The target is a four helix bundle protein from Gammaproteobacteria.

Target sequence: MDLVMEVYRATTGFPDTEKFGLTSQMRRAAVSVPANIAEGAGRGTDREFARFLQIARGSLFELETQNLIAKKLGLLPVSHATQDYINEVFALLSNLLKRMKLANP

Starting minibinder sequence: SKAEEEARDDRKLVKAGKNMRKSLRDFIEAYGDPNPGSPKAIKRMKKAKKQLFKDADEYARLAAKVVRQGFRAMFA

Folding the sequences together gives this model.
């Protein structure tokens, strides 16, 4: 499964009152993750690459906060898989950023 | 049909997400090469970075398409 599809499916059931709120915000944050990874990978230096990876990780933090809010509002089930996919991609990005920092002090 | 096209797009999105996670893991492994200055390590890194760009770009493109189509349906 994957992060963006899970966020899209989870937010499909949100009430219309969230069209410009959590639904829109979560979907944009989810899309921003691969978009910034691509942008960074297209750059010529590790320093620029790491900068965009940090932006992608920031989008995951934003998405995690929005996911928590949605759960507290009763819009998402407690056992929803979105958090698992957030954790997976977050761990990959954090691992890479740590290695890049050590290699480029 | 519309429903079949949407299901195909959903499957493409899921596959693209899997591909990007794999290419990200492969790049992490290439970045950790014990001989980072060797010609082999440099070639491995360059190839892995190109693949990561390709997979992340495809995933982002499909993600934006699926989200944009859903967004238009909400406001149509």
């Amino acid at each position: 499964m994957d992060l963006v599809m899970e966020v899209y499916r989870a937010t499909t059931g949100f009430p219309d009152t969230e069209k410009f709120g959590l639904t829109s915000q979560m979907r944009r944050a989810a899309v921003s993750v691969p978009a910034n990874i691509a942008e960074g990978a297209g750059r010529g230096t590790d320093r620029e690459f790491a900068r965009f990876l940090q932006i992608a990780r920031g989008s995951l933090f934003e998405l995690e906060t929005q996911n928590l809010i949605a759960k507290k509002l009763g819009l998402l089930p407690v056992s929803h898989a979105t958090q698992d996919y957030i954790n997976e991609v977050f761990a990959l990005l954090s691992n890479l950023l740590k290695r890049m920092k050590l290699a480029n002090p | 049909s519309k429903a079949e096209e949407e299901a195909r797009d959903d499957r493409k999105l899921v596959k693209a997400g899997k591909n990007m996670r794999k290419s990200l893991r492969d790049f992490i492994e290439a970045y950790g090469d014990p001989n980072p200055g060797s010609p082999k390590a440099i070639k491995r890194m360059k190839k892995a970075k190109k693949q990561l760009f390709k997979d992340a770009d495809e995933y982002a493109r499909l993600a934006a398409k699926v989200v944009r189509q859903g967004f238009r349906a909400m406001f149509a």

All structures and mutation effects described here are computational predictions, not measurements.

The first variant is R25P/K49R. In the starting binder, R25 on helix 1 forms a salt bridge with target E88 and touches L92, while K49 on helix 2 lies against target A41 and F49 and hydrogen bonds to the R43 backbone. The predicted effect is strongly negative, and the complex cannot be modelled reliably. Proline probably disrupts helix 1, although this variant does not separate the two mutations.

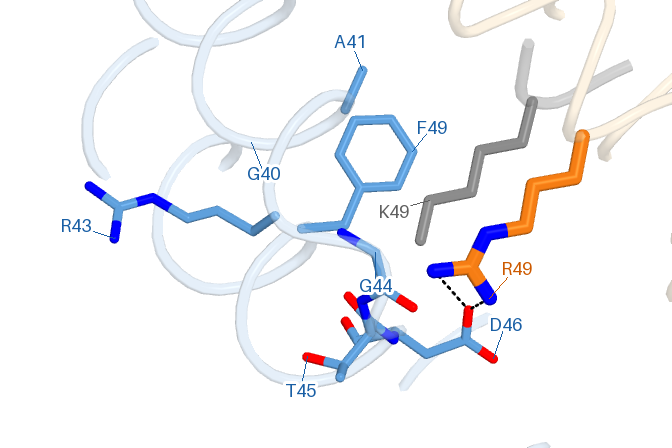
K49R near target A41, R43, D46 and F49, with the old side chain in gray, the new one in orange and target residues in blue. The close-ups each come from a single predicted structure, whose polar contacts are dashed; the text counts only contacts that most of the models share.

K49N changes only that lysine, the partner of target A41, R43 and F49. It has a large negative predicted effect and leaves the binder's placement uncertain. Asparagine is shorter and uncharged, and may be unable to lie along the nonpolar surface while reaching the target backbone.

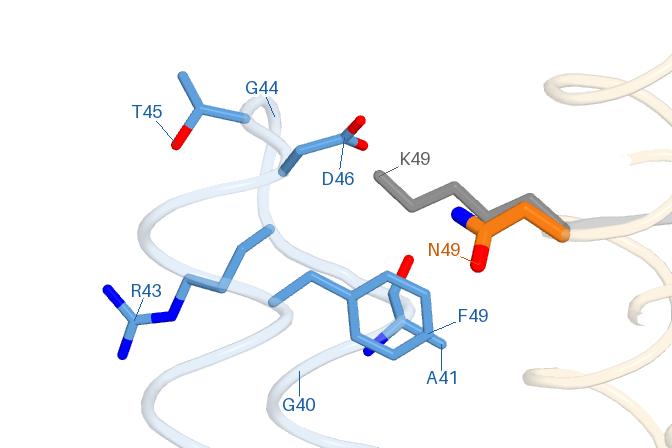
K49N superimposed on the starting pose, near target A41, R43 and F49.

L24V alters a helix 1 leucine that rests on target L92. The predicted effect is strongly negative. No dependable binding geometry emerges, but valine's shorter reach and lower helix propensity are both plausible causes.

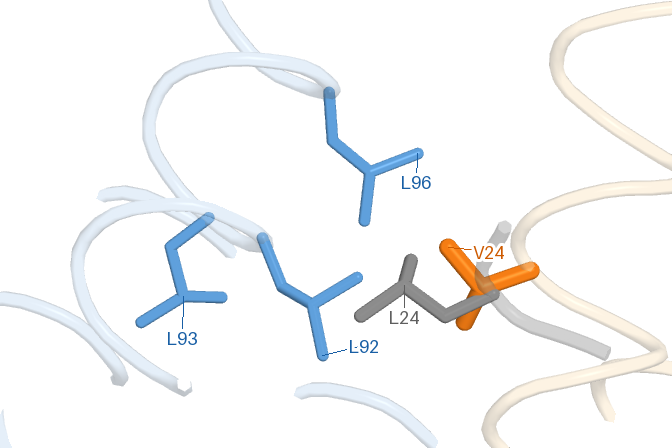
L24V beside target L92, L93 and L96.

A56K/Y59M changes two helix 2 residues. A56 sits against target I37 and A38, while Y59 contacts target D2, V4 and P34, hydrogen bonding to D2 and the V4 backbone. Together the mutations are predicted to be strongly negative, with no reliable pose. Lysine may crowd a close-fitting site, and methionine lacks the tyrosine hydroxyl; either could be responsible.

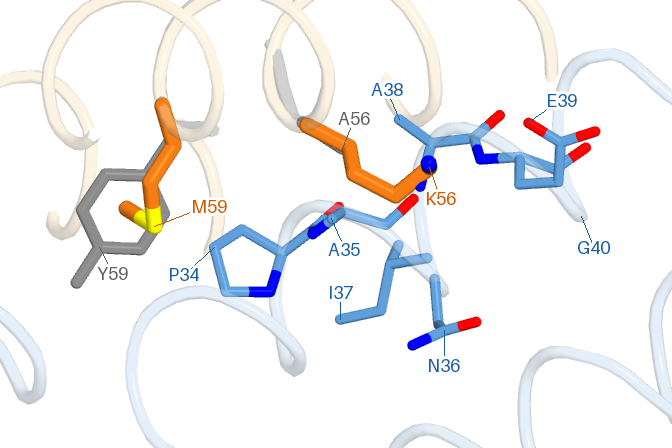
A56K/Y59M superimposed on the starting pose, near target P34, I37 and A38.

A63G removes a helix 2 methyl group that touches target V4 and V31. A large negative effect is predicted, and the binder cannot be placed with confidence. Glycine likely gives up a snug nonpolar contact and also loosens the helix.

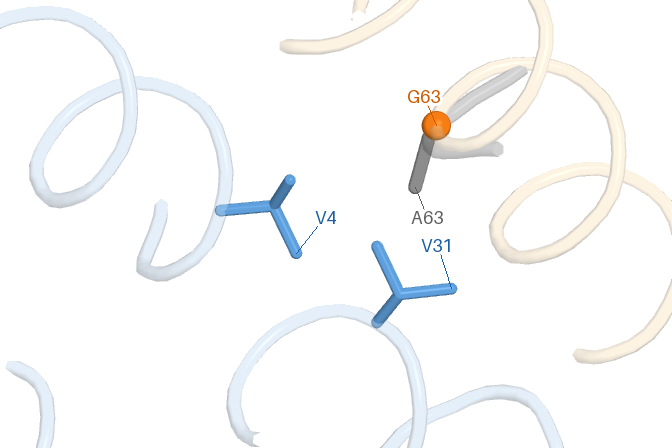
A63G superimposed on the starting pose, with target V4 and V31.

D57K reverses the charge of a helix 2 residue that only grazes target A38. The predicted effect is positive, and this variant becomes the current lead. The lysine makes equally little contact with that alanine, so the contacts do not explain the gain.

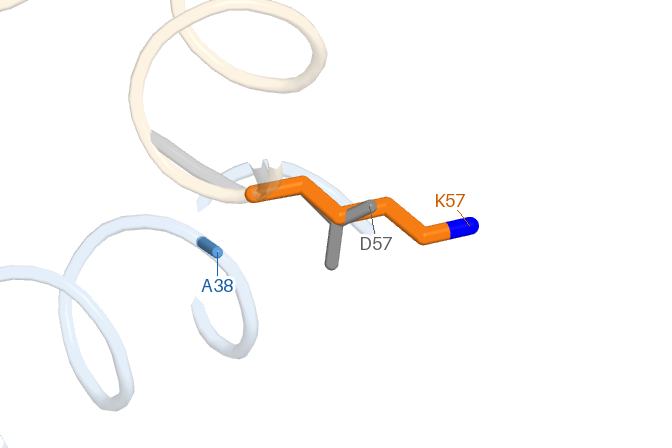
D57K next to target A38.

F27A trims a helix 1 phenylalanine that lies against target F49 and L96. With a positive predicted effect, it joins D57K in the current lead. Alanine still touches target L96, and binder Y31 now meets target F49. Binder L24 and I28 gain contacts with target L93 and N95, respectively, while R25 loses its salt bridge and Y31 leaves target A103 and N104. Removing the ring may let neighboring side chains settle more closely onto the target.

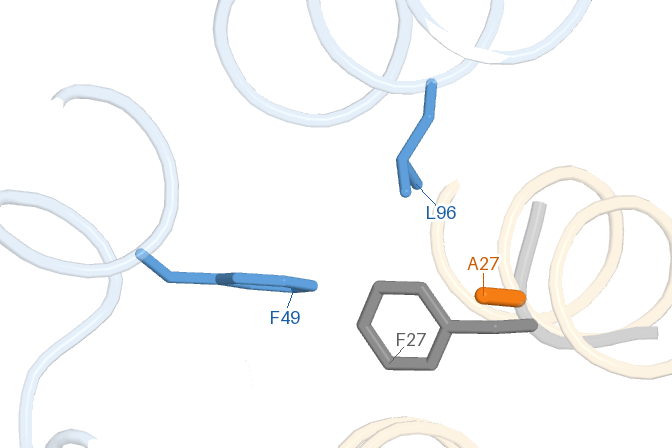
F27A with target F49 and L96.

L24F/A60L enlarges binder L24, which contacts target L92 and L93, and binder A60, which contacts target P34 and A35. The predicted effect is strongly negative. The new leucine keeps the same partners, and the phenylalanine additionally reaches target I37, L53 and L96. However, binder L13, V14 and R21 lose packing against target V4, M1 and E88, respectively. The added bulk may shift helix 1, so that more local contact comes with a poorer overall fit.

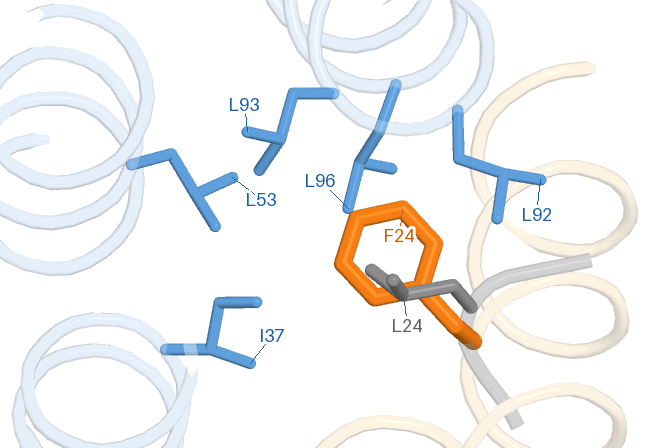
L24F among target I37, L53, L92, L93 and L96.

F71E puts a charge in place of a helix 2 ring that touches target F20. The predicted effect is neutral, and the current lead stands. Glutamate makes no consistent contact with the target, which suggests that the aromatic pairing contributes little.

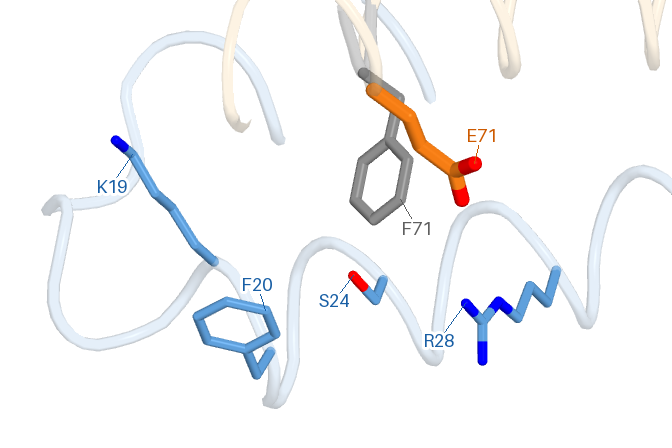
F71E near target K19, F20, S24 and R28.

G32Y/A63Y replaces binder G32, which brushes target R99, and binder A63, which sits on target V4 and V31. The prediction is strongly negative. Y32 lies against target R99, and Y63 keeps the alanine's partners while adding packing and a hydrogen bond to the backbone of target R27. Although binder R25 regains its salt bridge, I28 loses its backbone hydrogen bond to target R99, and binder K49 and V67 leave target A41 and R27, respectively. A tyrosine at the close-fitting position 63 may wedge the helices apart, but neither mutation is tested alone.

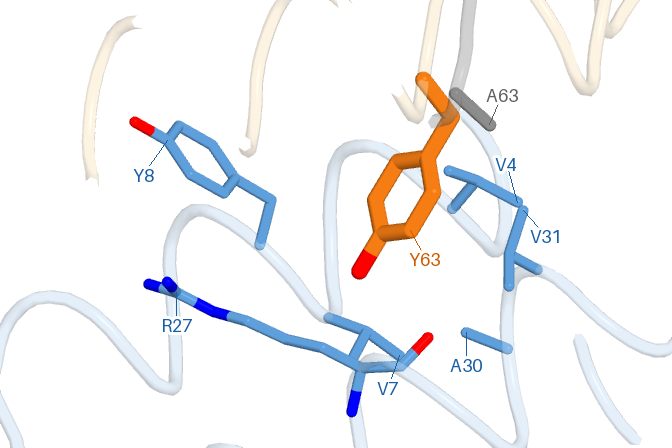
A63Y among target V4, Y8, R27 and V31.

K49R is next tested alone in the current lead, where the lysine contacts target A41, R43 and F49 and also forms a salt bridge with D46. Essentially no effect is predicted, and lysine is retained. Arginine preserves the interactions with target D46 and F49 but not the other two, and binder V14 loses target M1. A long, positively charged side chain appears sufficient here. This points to proline as the problem in R25P/K49R, although that variant has a different background.

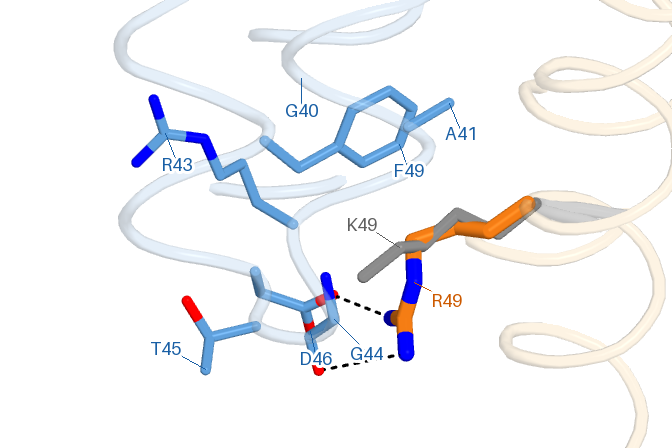
K49R alongside target A41, R43, D46 and F49.

M20I changes a helix 1 methionine that lies across target P34 and I37. Its predicted effect is negative. Isoleucine scarcely reaches either residue, and binder L13, V14 and R21 lose packing against target V4, M1 and E88, although the binder's R25 salt bridge returns. The site seems to need the reach of an unbranched side chain.

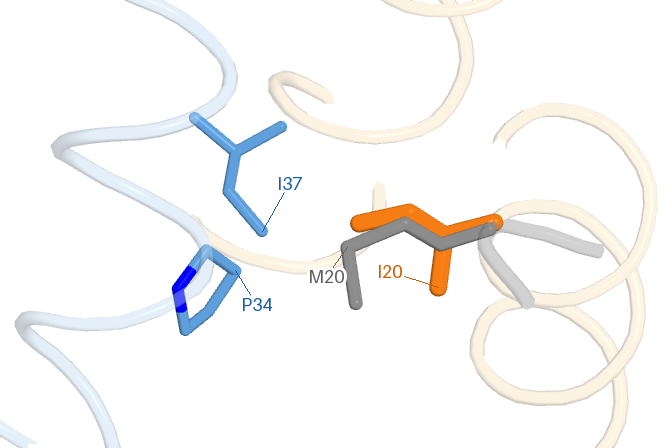
M20I facing target P34 and I37.

A60Y places a ring where binder A60 meets target P34 and A35. The predicted effect is neutral, so the current lead is unchanged. Tyrosine keeps both contacts and adds target V31, and binder R25 recovers its salt bridge with target E88. The position apparently has room for bulk without profiting from it.

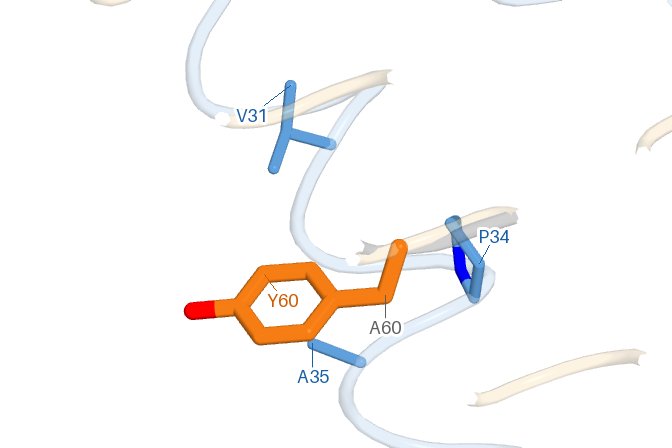
A60Y with target V31, P34 and A35.

A60R/F71V changes the same alanine together with binder F71, the partner of target F20. The pair is predicted to make little difference and is not carried forward. Arginine still lies on target P34 and A35, while valine only skims target R27. Both positions appear permissive, in agreement with their single mutations.

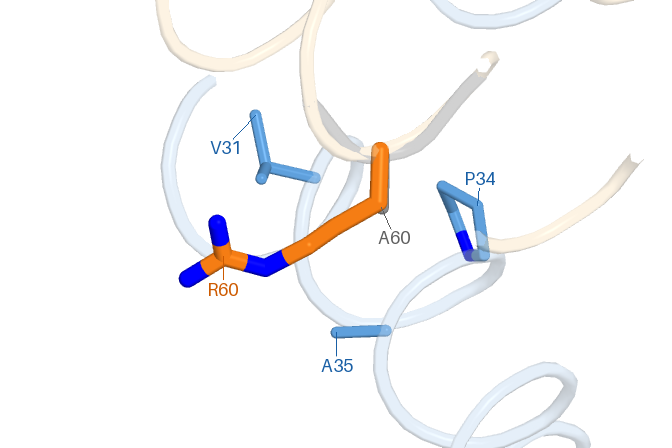
A60R with target V31, P34 and A35.

D10Q/F75M alters binder D10, which touches target M5, and binder F75, which rests on target K19 and F20. The predicted effect is positive, and both mutations enter the current lead. Each new side chain keeps its predecessor's partners. Elsewhere, binder R21 and Y59 pick up hydrogen bonds to the backbone of target M1 and L3, respectively, and binder M74 reaches target T23. Removing a charge beside a methionine, or making the terminal contact more flexible, may improve the seating of the helices, but the two contributions cannot be separated.

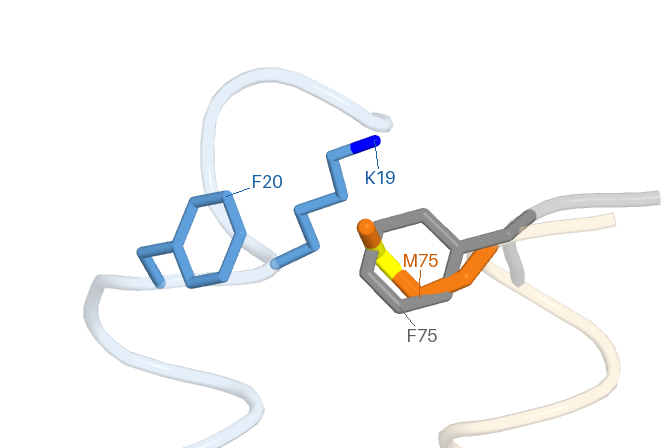
F75M beside target K19 and F20.

A60W substitutes tryptophan for the alanine facing target P34 and A35. A neutral effect is predicted, and alanine stays. Tryptophan touches the same two residues. Because tyrosine, arginine and tryptophan are all tolerated here, L24F is the likelier cause of the negative effect of L24F/A60L.

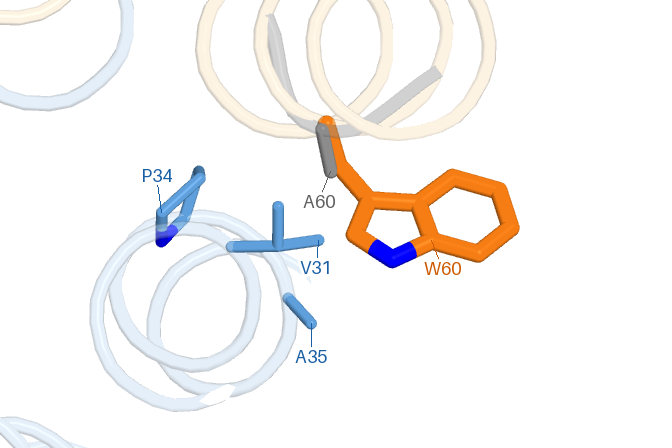
A60W with target V31, P34 and A35.

L13V shortens a helix 1 leucine that contacts target V4 and M5. The predicted effect is neutral, leaving the current lead in place. Valine retains only target M5, which binder V66 now also touches. Binder R21 loses its hydrogen bond to target M1, and binder A63 loses target V31. This region seems able to absorb modest repacking.

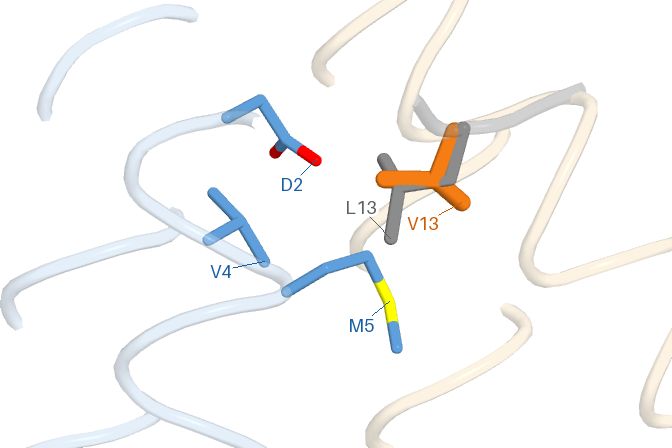
L13V near target D2, V4 and M5.

The best design overall is D10Q/F27A/D57K/F75M, with a strongly positive predicted effect relative to the start and a confidently modelled interface.

Final sequence: SKAEEEARDQRKLVKAGKNMRKSLRDAIEAYGDPNPGSPKAIKRMKKAKKQLFKDAKEYARLAAKVVRQGFRAMMA

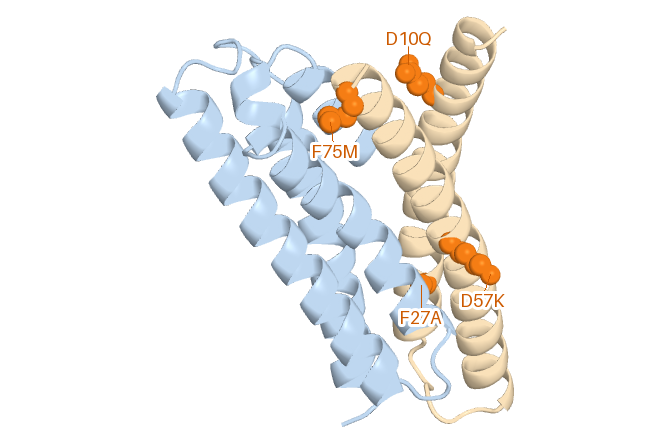
The final complex, with the target in pale blue, the binder in pale orange and the side chains of D10Q/F27A/D57K/F75M as orange spheres.

The predictions favor two intact binder helices whose nonpolar side chains are sized to the target surface. On helix 1, they prefer methionine at position 20 against target P34 and I37, leucine at 24 against target L92 and L93, and alanine over phenylalanine at 27 beside target L96. Binder R21, I28 and Y31 add packing and polar bonds in the models, but are not varied.

On helix 2, the predictions favor lysine or arginine at 49, near target D46 and F49, and alanine at 63, against target V4 and V31. Alanine at 56 and tyrosine at 59 are supported only as a pair. Lysine at 57 is preferred without an evident contact, and glutamine at 10 with methionine at 75 is favored in combination. Positions 13, 60 and 71 tolerate the substitutions seen in the neutral variants.

The changes to avoid are beta-branched residues at 20 and 24, a short neutral residue at 49 and glycine at 63. Paired mutations also argue, less directly, against proline within helix 1 and added bulk at 24, 56 or 63.